Interviewer: The target is the archaeal H/ACA RNA-protein complex protein Gar1.

Target sequence: MDFLGKVTEITTDGRLIVQCSEAPEIGAFVFDSGQNRMGIVKRVFGPVSAPYASVETRAAATDQMIGTNLYTKGGKQHGKDKGRSRRD

Starting antibody Fv, numbered sequentially along each chain: VH: QVQLVQSGAEVKKPGSSVKVSCKASGGTFSDYDMHWVRQAPGQGLEWMGGITPFYDIADYNQRFKGRVTITADESTSTAYMELSSLRSEDTAVYYCARGGYPLLSIGLLAYWGQGTLVTVSS VL: DIVMTQTPLSLSVTPGQPASISCRSSQSLLYSRSVHALHWYLQKPGQSPQLLIYFASTRASGVPDRFSGSGSGTDFTLKISRVEAEDVGVYYCMQNLQSPKTFGQGTKLEIK

A model of the two together, with the target as the first chain:
Amino acid sequence: MDFLGKVTEITTDGRLIVQCSEAPEIGAFVFDSGQNRMGIVKRVFGPVSAPYASVETRAAATDQMIGTNLYTKGGKQHGKDKGRSRRD
Amino acid sequence: QVQLVQSGAEVKKPGSSVKVSCKASGGTFSDYDMHWVRQAPGQGLEWMGGITPFYDIADYNQRFKGRVTITADESTSTAYMELSSLRSEDTAVYYCARGGYPLLSIGLLAYWGQGTLVTVSS
Amino acid sequence: DIVMTQTPLSLSVTPGQPASISCRSSQSLLYSRSVHALHWYLQKPGQSPQLLIYFASTRASGVPDRFSGSGSGTDFTLKISRVEAEDVGVYYCMQNLQSPKTFGQGTKLEIK
């Protein structure tokens, strides 16, 4: 697993905001240190030298997630690419 | 109201395989991880692996070195654990367990099945 | 793998008396800020394990308040303020900070 970054805040609509060292791919699966699946990268924003990622989750996020280290395993999108091959 | 109902006890010979099922009810099957934990007679608990059904992503305890395959069938709300190359040391009760609701609890073993005794004997 | 060590391995308690079980991990279980990836389970005789305490100190739904959990870093404690007959069984700590998930050896609680 590749280090994505640390959760810095939770948005009002329940997404995780992750402070990254380099921009991840949109649609990448996101995991915690225990390889528990957290969600997918939805947006990438901020400066090139200090990008942020918005992570969409299926389960409800709470403020206890702030400070959590998150990881990626690649660019596989949830649900829509299941059983399909796509290059985006 | 989460219920996990497992398949019945099995007696197997060394070298064969066993496939244990775990049918879930209560809640959306694909939203939660499903894990397998075993307990040899008189022994403690050992995590074998888990699966995220929506993404078909499995994580395995390396102790089993590829002998375990965990799968899920969303259409039947059923998870499966198959253990191959059975040995007498694999005699145990095999449990399925599911995580909790909040994101922080998704990797937690919050709800457990009734267990399935697998006996491996010559 | 994170090694989880429980002490004692067995405990015999007079009803109404307190009980205390220790769990030590081979490395810190800090997950975020003050959240620790340490959980307690009870397996009553002939039953499946059941979640008792999660994230070190939060009681699961339906768990009586005589059960409490505490600790941080590598040292964690489960306490029962007044042991009742229904508390008999084997108590396990478990970590889910890292894969593989690992359990302590178990602590058997008996009534004397």
């Amino acid at each position: 697993m590749d280090f994505l970054g640390k959760v810095t805040e939770i948005t009002t609509d329940g997404r995780l905001i992750v402070q990254c060292s380099e921009a991840p791919e949109i649609g990448a699966f996101v995991f915690d240190s225990g390889q528990n699946r957290m969600g997918i990268v939805k947006r990438v924003f901020g400066p090139v030298s200090a990008p942020y990622a918005s992570v969409e989750t299926r389960a409800a996020a709470t403020d206890q997630m702030i400070g959590t280290n998150l990881y990626t395993k690649g660019g596989k999108q949830h649900g829509k690419d299941k059983g399909r091959s796509r290059r985006d | 109201q989460v219920q996990l109902v497992q398949s019945g006890a099995e007696v197997k010979k060394p070298g064969s395989s066993v496939k244990v099922s775990c049918k879930a009810s209560g809640g959306t099957f694909s939203d939660y991880d499903m894990h397998w934990v075993r307990q040899a007679p008189g022994q403690g608990l050992e995590w074998m692996g888990g699966i995220t059904p929506f993404y078909d992503i499995a994580d395995y305890n390396q102790r089993f070195k590829g002998r375990v395959t965990i799968t899920a069938d969303e259409s039947t709300s059923t998870a499966y654990m198959e253990l191959s190359s059975l040995r007498s040391e694999d005699t145990a009760v095999y449990y399925c367990a599911r995580g909790g609701y909040p994101l922080l609890s998704i990797g937690l073993l919050a709800y457990w099945g009734q267990g399935t005794l697998v006996t491996v004997s010559s | 793998d994170i090694v989880m060590t429980q002490t004692p391995l067995s405990l015999s308690v007079t009803p109404g008396q307190p009980a205390s079980i220790s769990c030590r991990s081979s490395q810190s279980l800090l997950y975020s800020r003050s959240v620790h990836a340490l959980h307690w389970y009870l397996q009553k005789p002939g039953q499946s394990p059941q979640l008792l305490i999660y994230f070190a100190s939060t009681r699961a739904s339906g768990v009586p308040d005589r059960f409490s959990g505490s600790g941080s870093g590598t040292d964690f404690t489960l306490k029962i303020s007044r042991v009742e007959a229904e508390d008999v069984g084997v108590y396990y700590c478990m970590q889910n900070l890292q894969s593989p998930k690992t359990f302590g050896q178990g602590t058997k609680l008996e009534i004397k």

Designer: Every structure and outcome here is a computed prediction, not a measurement.

Interviewer: Light-chain Y31 hydrogen-bonds to target D32 and rests against D32 and T68. Is the predicted effect of Y31T on affinity positive, negative, or null?

Designer: Strongly negative. The variant has no reliable placement on Gar1. Threonine keeps a hydroxyl, but probably lacks the reach for that bond and the broad surface of the ring. The start remains the incumbent, our best design so far.

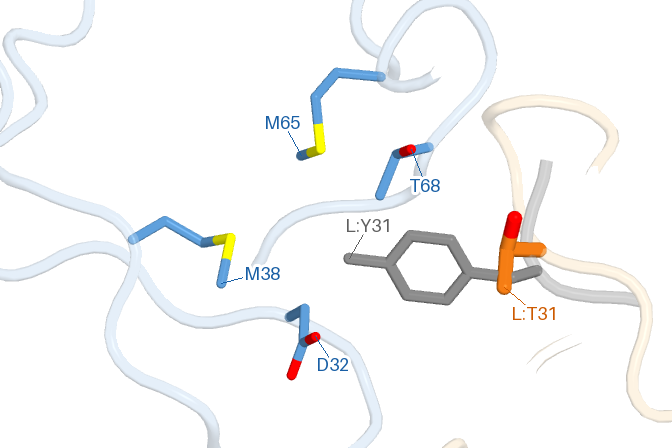
Light-chain Y31T overlaid on the incumbent's pose, with the old side chain gray, the new one orange, and target D32, M38, M65 and T68 blue. In every panel, a dashed line is a polar contact in that particular model; the text follows the consensus of the predictions, so the two can differ.

Interviewer: Heavy-chain L103 nestles among target L16, M38, T57, A59, A61 and M65, with a backbone hydrogen bond to A60. Heavy-chain I106 grazes target N36, R37 and M38. Would L103G with I106R be a step backward?

Designer: Yes, predicted binding worsens sharply, and no dependable pose emerges. Glycine likely empties a largely hydrophobic patch, while arginine may be repelled by target R37. Either could be responsible.

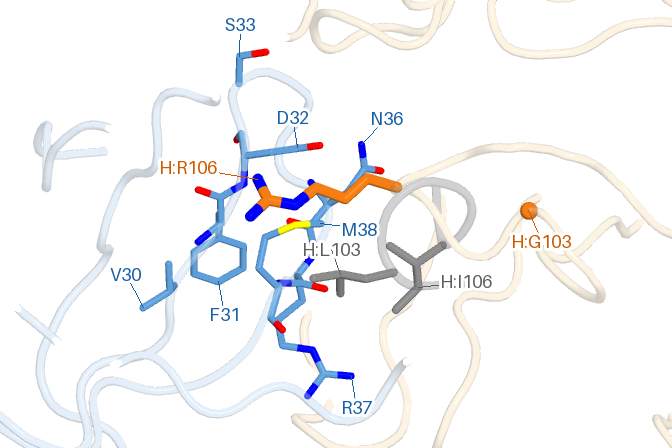
Heavy-chain L103G and I106R overlaid on the incumbent's pose, near target residues including N36, R37 and M38.

Interviewer: Light-chain S32 hydrogen-bonds to the backbone of target Q64 and lies against G67 and T68. Is modelled binding diminished in the S32R variant?

Designer: Yes, greatly, and the predicted pose is uncertain. Serine can sit close to the target's backbone, where a long, charged side chain is probably harder to accommodate.

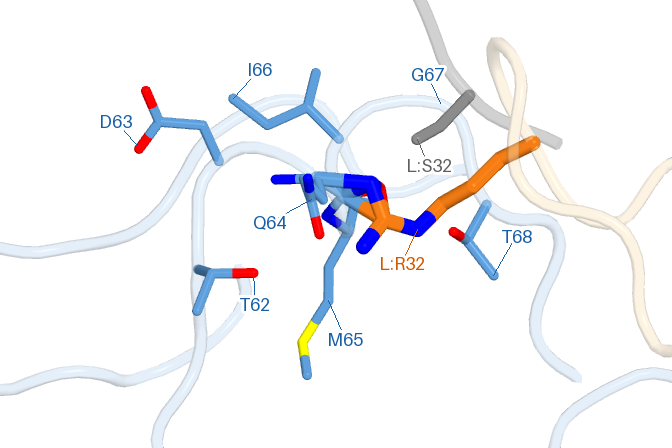
Light-chain S32R beside the target stretch from T62 to T68.

Interviewer: Heavy-chain D33 only brushes target R37. Is the D33P variant worth pursuing for binding?

Designer: No, it is predicted to bind far worse, with no settled pose. So faint a contact hardly explains that. Proline may distort the loop, or the lost negative charge may matter near the arginine.

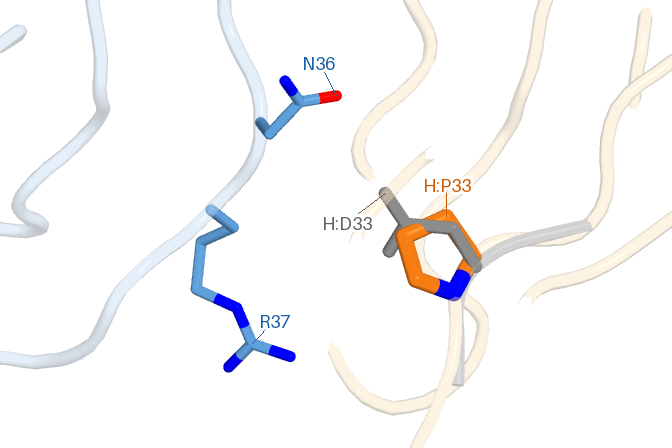
Heavy-chain D33P overlaid on the incumbent's pose, with target N36 and R37.

Interviewer: Heavy-chain Y55 leans on target F29, R37 and I40. Does Y55N represent an improvement in predicted binding?

Designer: No, a large predicted regression, without a trustworthy pose. A small, polar asparagine presumably cannot cover the nonpolar surface that the ring covers.

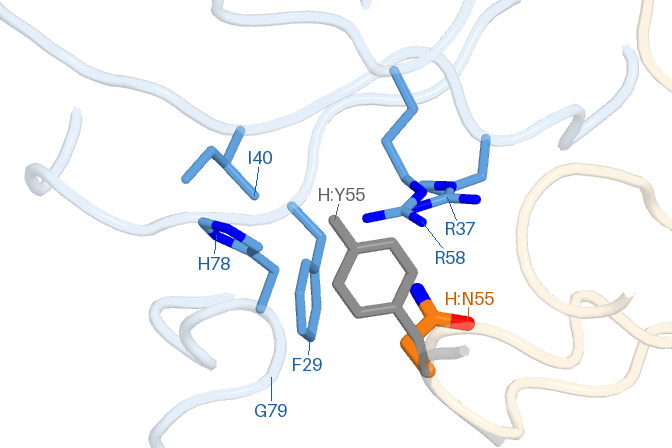
Heavy-chain Y55N overlaid on the incumbent's pose, near target residues including F29, R37 and I40.

Interviewer: Heavy-chain P102 skims target A59 and A60, and heavy-chain G107 just reaches target N36. Is the computed effect of P102L with G107S positive, negative, or null?

Designer: Negative, by a wide margin. The complex cannot be modelled with confidence, and those light contacts don't say why. Replacing proline and glycine together may alter the shape of CDR-H3, the loop carrying heavy-chain L103.

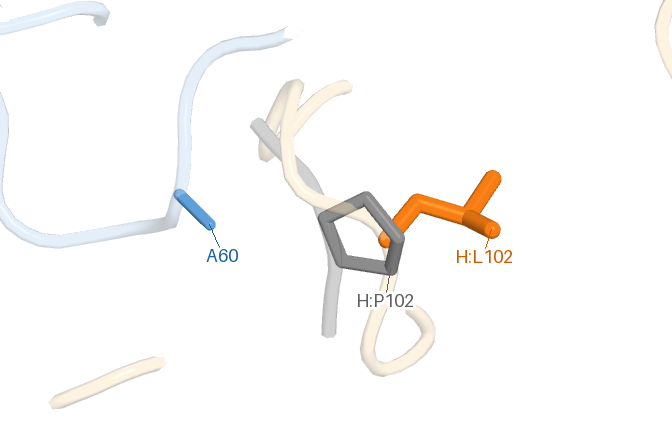
Heavy-chain P102L overlaid on the incumbent's pose, with target A60.

Interviewer: Light-chain K101 hydrogen-bonds to target N36. Would K101S set this binder back?

Designer: Yes, expected binding falls steeply, and its placement becomes unclear. Serine is probably too short to make the bond that lysine supplies.

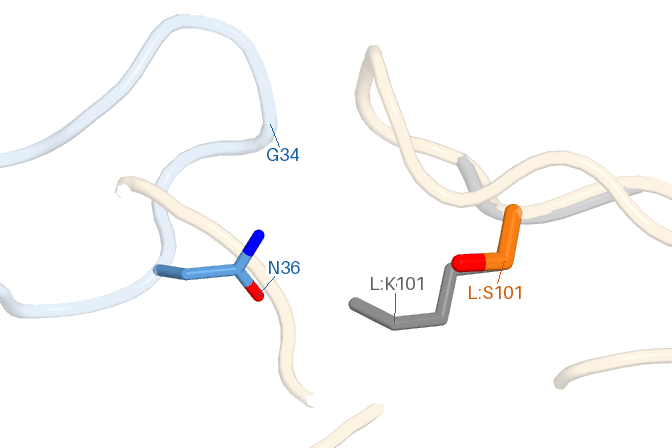
Light-chain K101S overlaid on the incumbent's pose, with target G34 and N36.

Interviewer: Heavy-chain T52 sits against target R37, while heavy-chain P102 lightly touches target A59 and A60. Is predicted binding diminished with T52D and P102N?

Designer: No, it is greatly enhanced in the prediction, and this variant becomes the incumbent. Heavy-chain D52 keeps the contact with target R37 and adds a salt bridge to it, while heavy-chain N102 settles against target A60 and T62. Charge pairing is a plausible reason, but the changes arrive together, so neither gets sole credit.

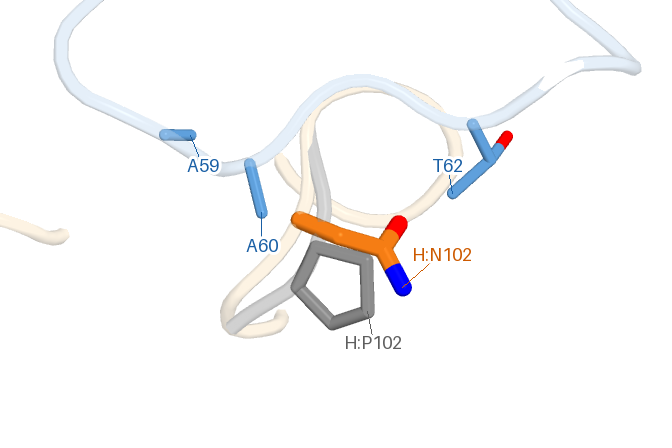
Heavy-chain P102N with target A59, A60 and T62.

Interviewer: In this incumbent, light-chain S32 still bonds to the backbone of target Q64 and contacts G67 and T68. Is S32R worth pursuing here?

Designer: No, it is expected to bind worse. Arginine keeps those contacts and also presses on target Q64, but light-chain V35 loses its own contact with that residue. The extra bulk may crowd a neighbour, consistent with serine being preferred in both backgrounds.

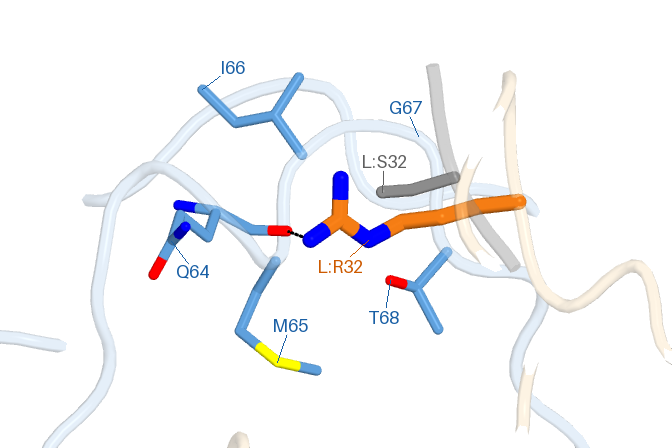
Light-chain S32R beside target Q64, M65, I66, G67 and T68.

Interviewer: Light-chain L97 uses its backbone to hydrogen-bond with target S33 and G34. Does L97Y improve modelled binding?

Designer: Yes, it is a predicted improvement, and it carries forward. Tyrosine retains both bonds and now lies against target S33. Elsewhere, light-chain Y31 gains contact with target M65, and heavy-chain N102 loses it with target A60. The ring probably adds useful surface while leaving the backbone pairing intact.

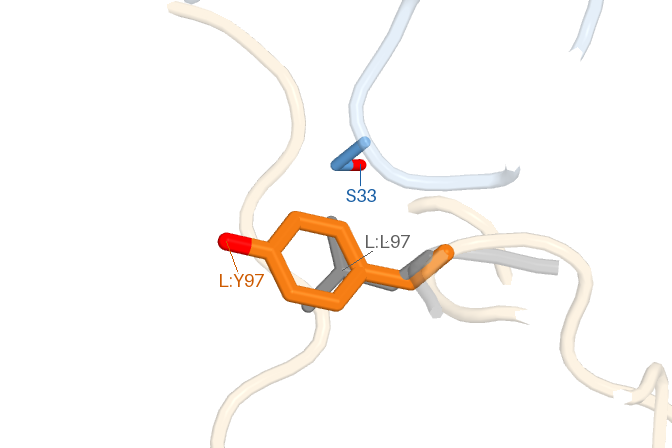
Light-chain L97Y with target S33.

Interviewer: Heavy-chain Y101 now only grazes target A59 and D88, while heavy-chain L104 rests on target Q64 and M65. Is the effect of Y101D with L104K on predicted affinity positive, negative, or null?

Designer: Negative. Heavy-chain D101 brushes target A59, and heavy-chain K104 keeps target Q64 but loses M65. Light-chain Y31 and V35 also lose target M65 and Q64, respectively. Lysine likely suits the nonpolar methionine less well than leucine does, though the aspartate may contribute too.

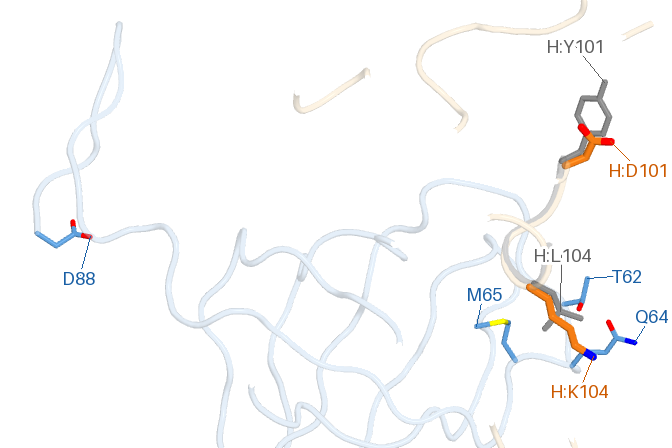
Heavy-chain L104K and Y101D with target T62, Q64, M65 and D88.

Interviewer: Light-chain R33 lies against target I66. Would R33N be a step backward?

Designer: No, a predicted step forward, and it joins the incumbent. Asparagine keeps that contact, and its backbone now hydrogen-bonds to the backbone of target I66. The smaller residue may let the loop adopt a shape that pairs the two main chains.

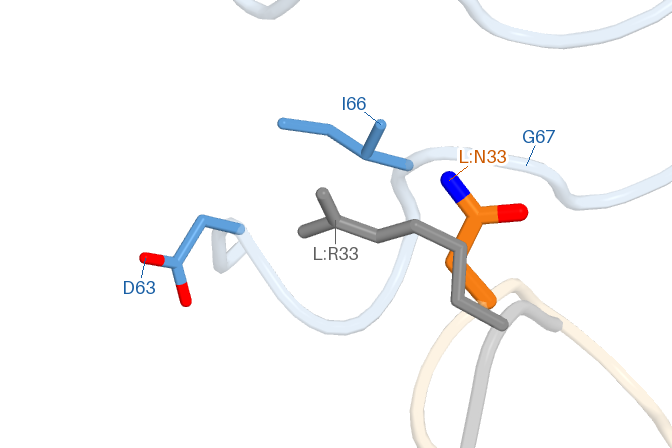
Light-chain R33N with target D63, I66 and G67.

Interviewer: Heavy-chain I106 now rests on target R58, and heavy-chain G107 skims target N36. Is computed binding diminished with I106V and G107P?

Designer: Yes, severely, in the model. The pose shifts, and neither new residue stays in touch with Gar1. Heavy-chain S30 and F54 gain contacts with target R58, as does heavy-chain D52 with target R37. However, heavy-chain L103 loses target L16, T57 and the backbone bond to A60. Proline may bend the loop out of position, although valine's share is unknown.

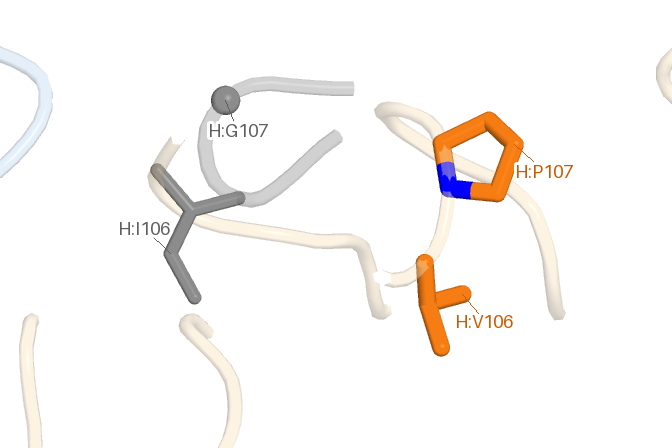
Heavy-chain I106V and G107P, with the incumbent overlaid on the variant's pose.

Interviewer: Light-chain N96 makes only glancing contact with target G34 and N36. Is N96F worth pursuing for binding?

Designer: No, it is predicted to bind much worse. Phenylalanine merely brushes target D32, G34 and N36. Heavy-chain I106 trades target R58 for N36 and M38, and heavy-chain L103 loses its backbone bond to target A60. The damage looks indirect, perhaps from the bulky ring nudging CDR-H3.

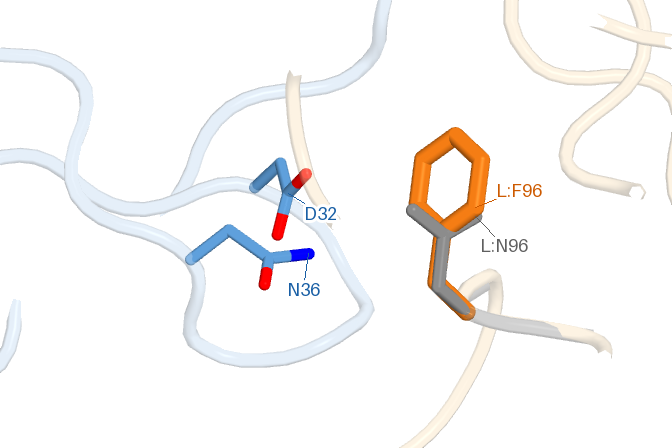
Light-chain N96F with target D32 and N36.

Interviewer: Heavy-chain G107 grazes target N36, and light-chain S99 sits against target Q35. Does G107T with S99K represent an improvement?

Designer: No, predicted binding is about the same, so the incumbent stays. Threonine rests on target N36, and lysine adds a hydrogen bond to target Q35. Meanwhile, heavy-chain D52 loses a salt bridge to target R58, heavy-chain D59 loses target Q35, and light-chain Y31 loses target M65. The gains and losses may cancel.

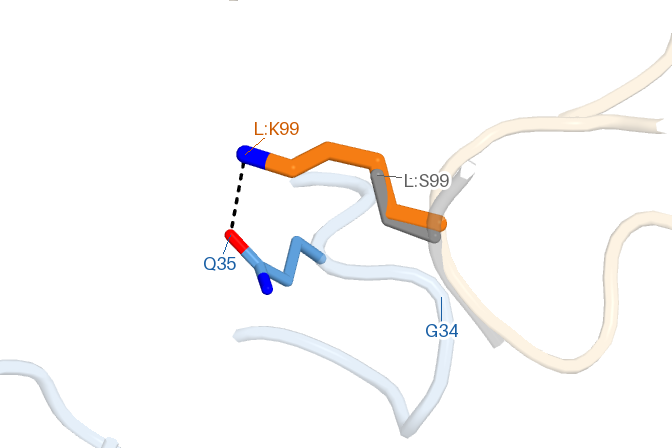
Light-chain S99K with target G34 and Q35.

Interviewer: Which design comes out best overall?

Designer: The one carrying heavy-chain T52D and P102N with light-chain R33N and L97Y. It is predicted to bind far better than the start, with a confidently modelled interface.

Its sequence: VH: QVQLVQSGAEVKKPGSSVKVSCKASGGTFSDYDMHWVRQAPGQGLEWMGGIDPFYDIADYNQRFKGRVTITADESTSTAYMELSSLRSEDTAVYYCARGGYNLLSIGLLAYWGQGTLVTVSS VL: DIVMTQTPLSLSVTPGQPASISCRSSQSLLYSNSVHALHWYLQKPGQSPQLLIYFASTRASGVPDRFSGSGSGTDFTLKISRVEAEDVGVYYCMQNYQSPKTFGQGTKLEIK

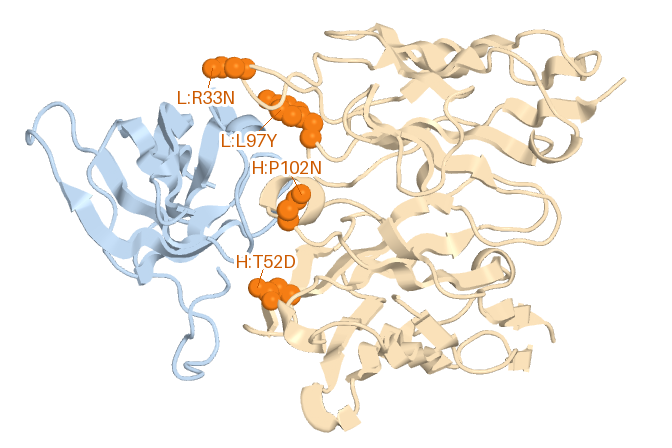
The final complex, with the target pale blue, the binder pale orange, and side chains that differ from the start as orange spheres.

Interviewer: What does this target want from a binder?

Designer: The predictions favor a nonpolar anchor with polar contacts around it. Heavy-chain L103 fills the patch around target L16, M38 and M65, with heavy-chain L104 alongside. Aromatic rings suit heavy-chain 55, over target F29 and I40, and light-chain 31 and 97, beside target D32 and S33. Acidic residues appear to suit the target's arginines: in the best design, heavy-chain D52 pairs with target R37 and R58, and heavy-chain D33 with target R58. Heavy-chain N102 belongs to that design too, though its separate value is unknown.

On the light chain, the predictions also favor a small serine at 32 and asparagine at 33, both bonding to the target's backbone, and a long lysine at 101 reaching target N36.

They disfavor shrinking the tyrosines at heavy-chain 55 and light-chain 31, adding bulk at light-chain 32 or 96, and placing proline at heavy-chain 33. Paired changes that remove either anchoring leucine or put proline at heavy-chain 107 also fare poorly. A new contact is most promising when the existing ones survive it, particularly those around heavy-chain L103.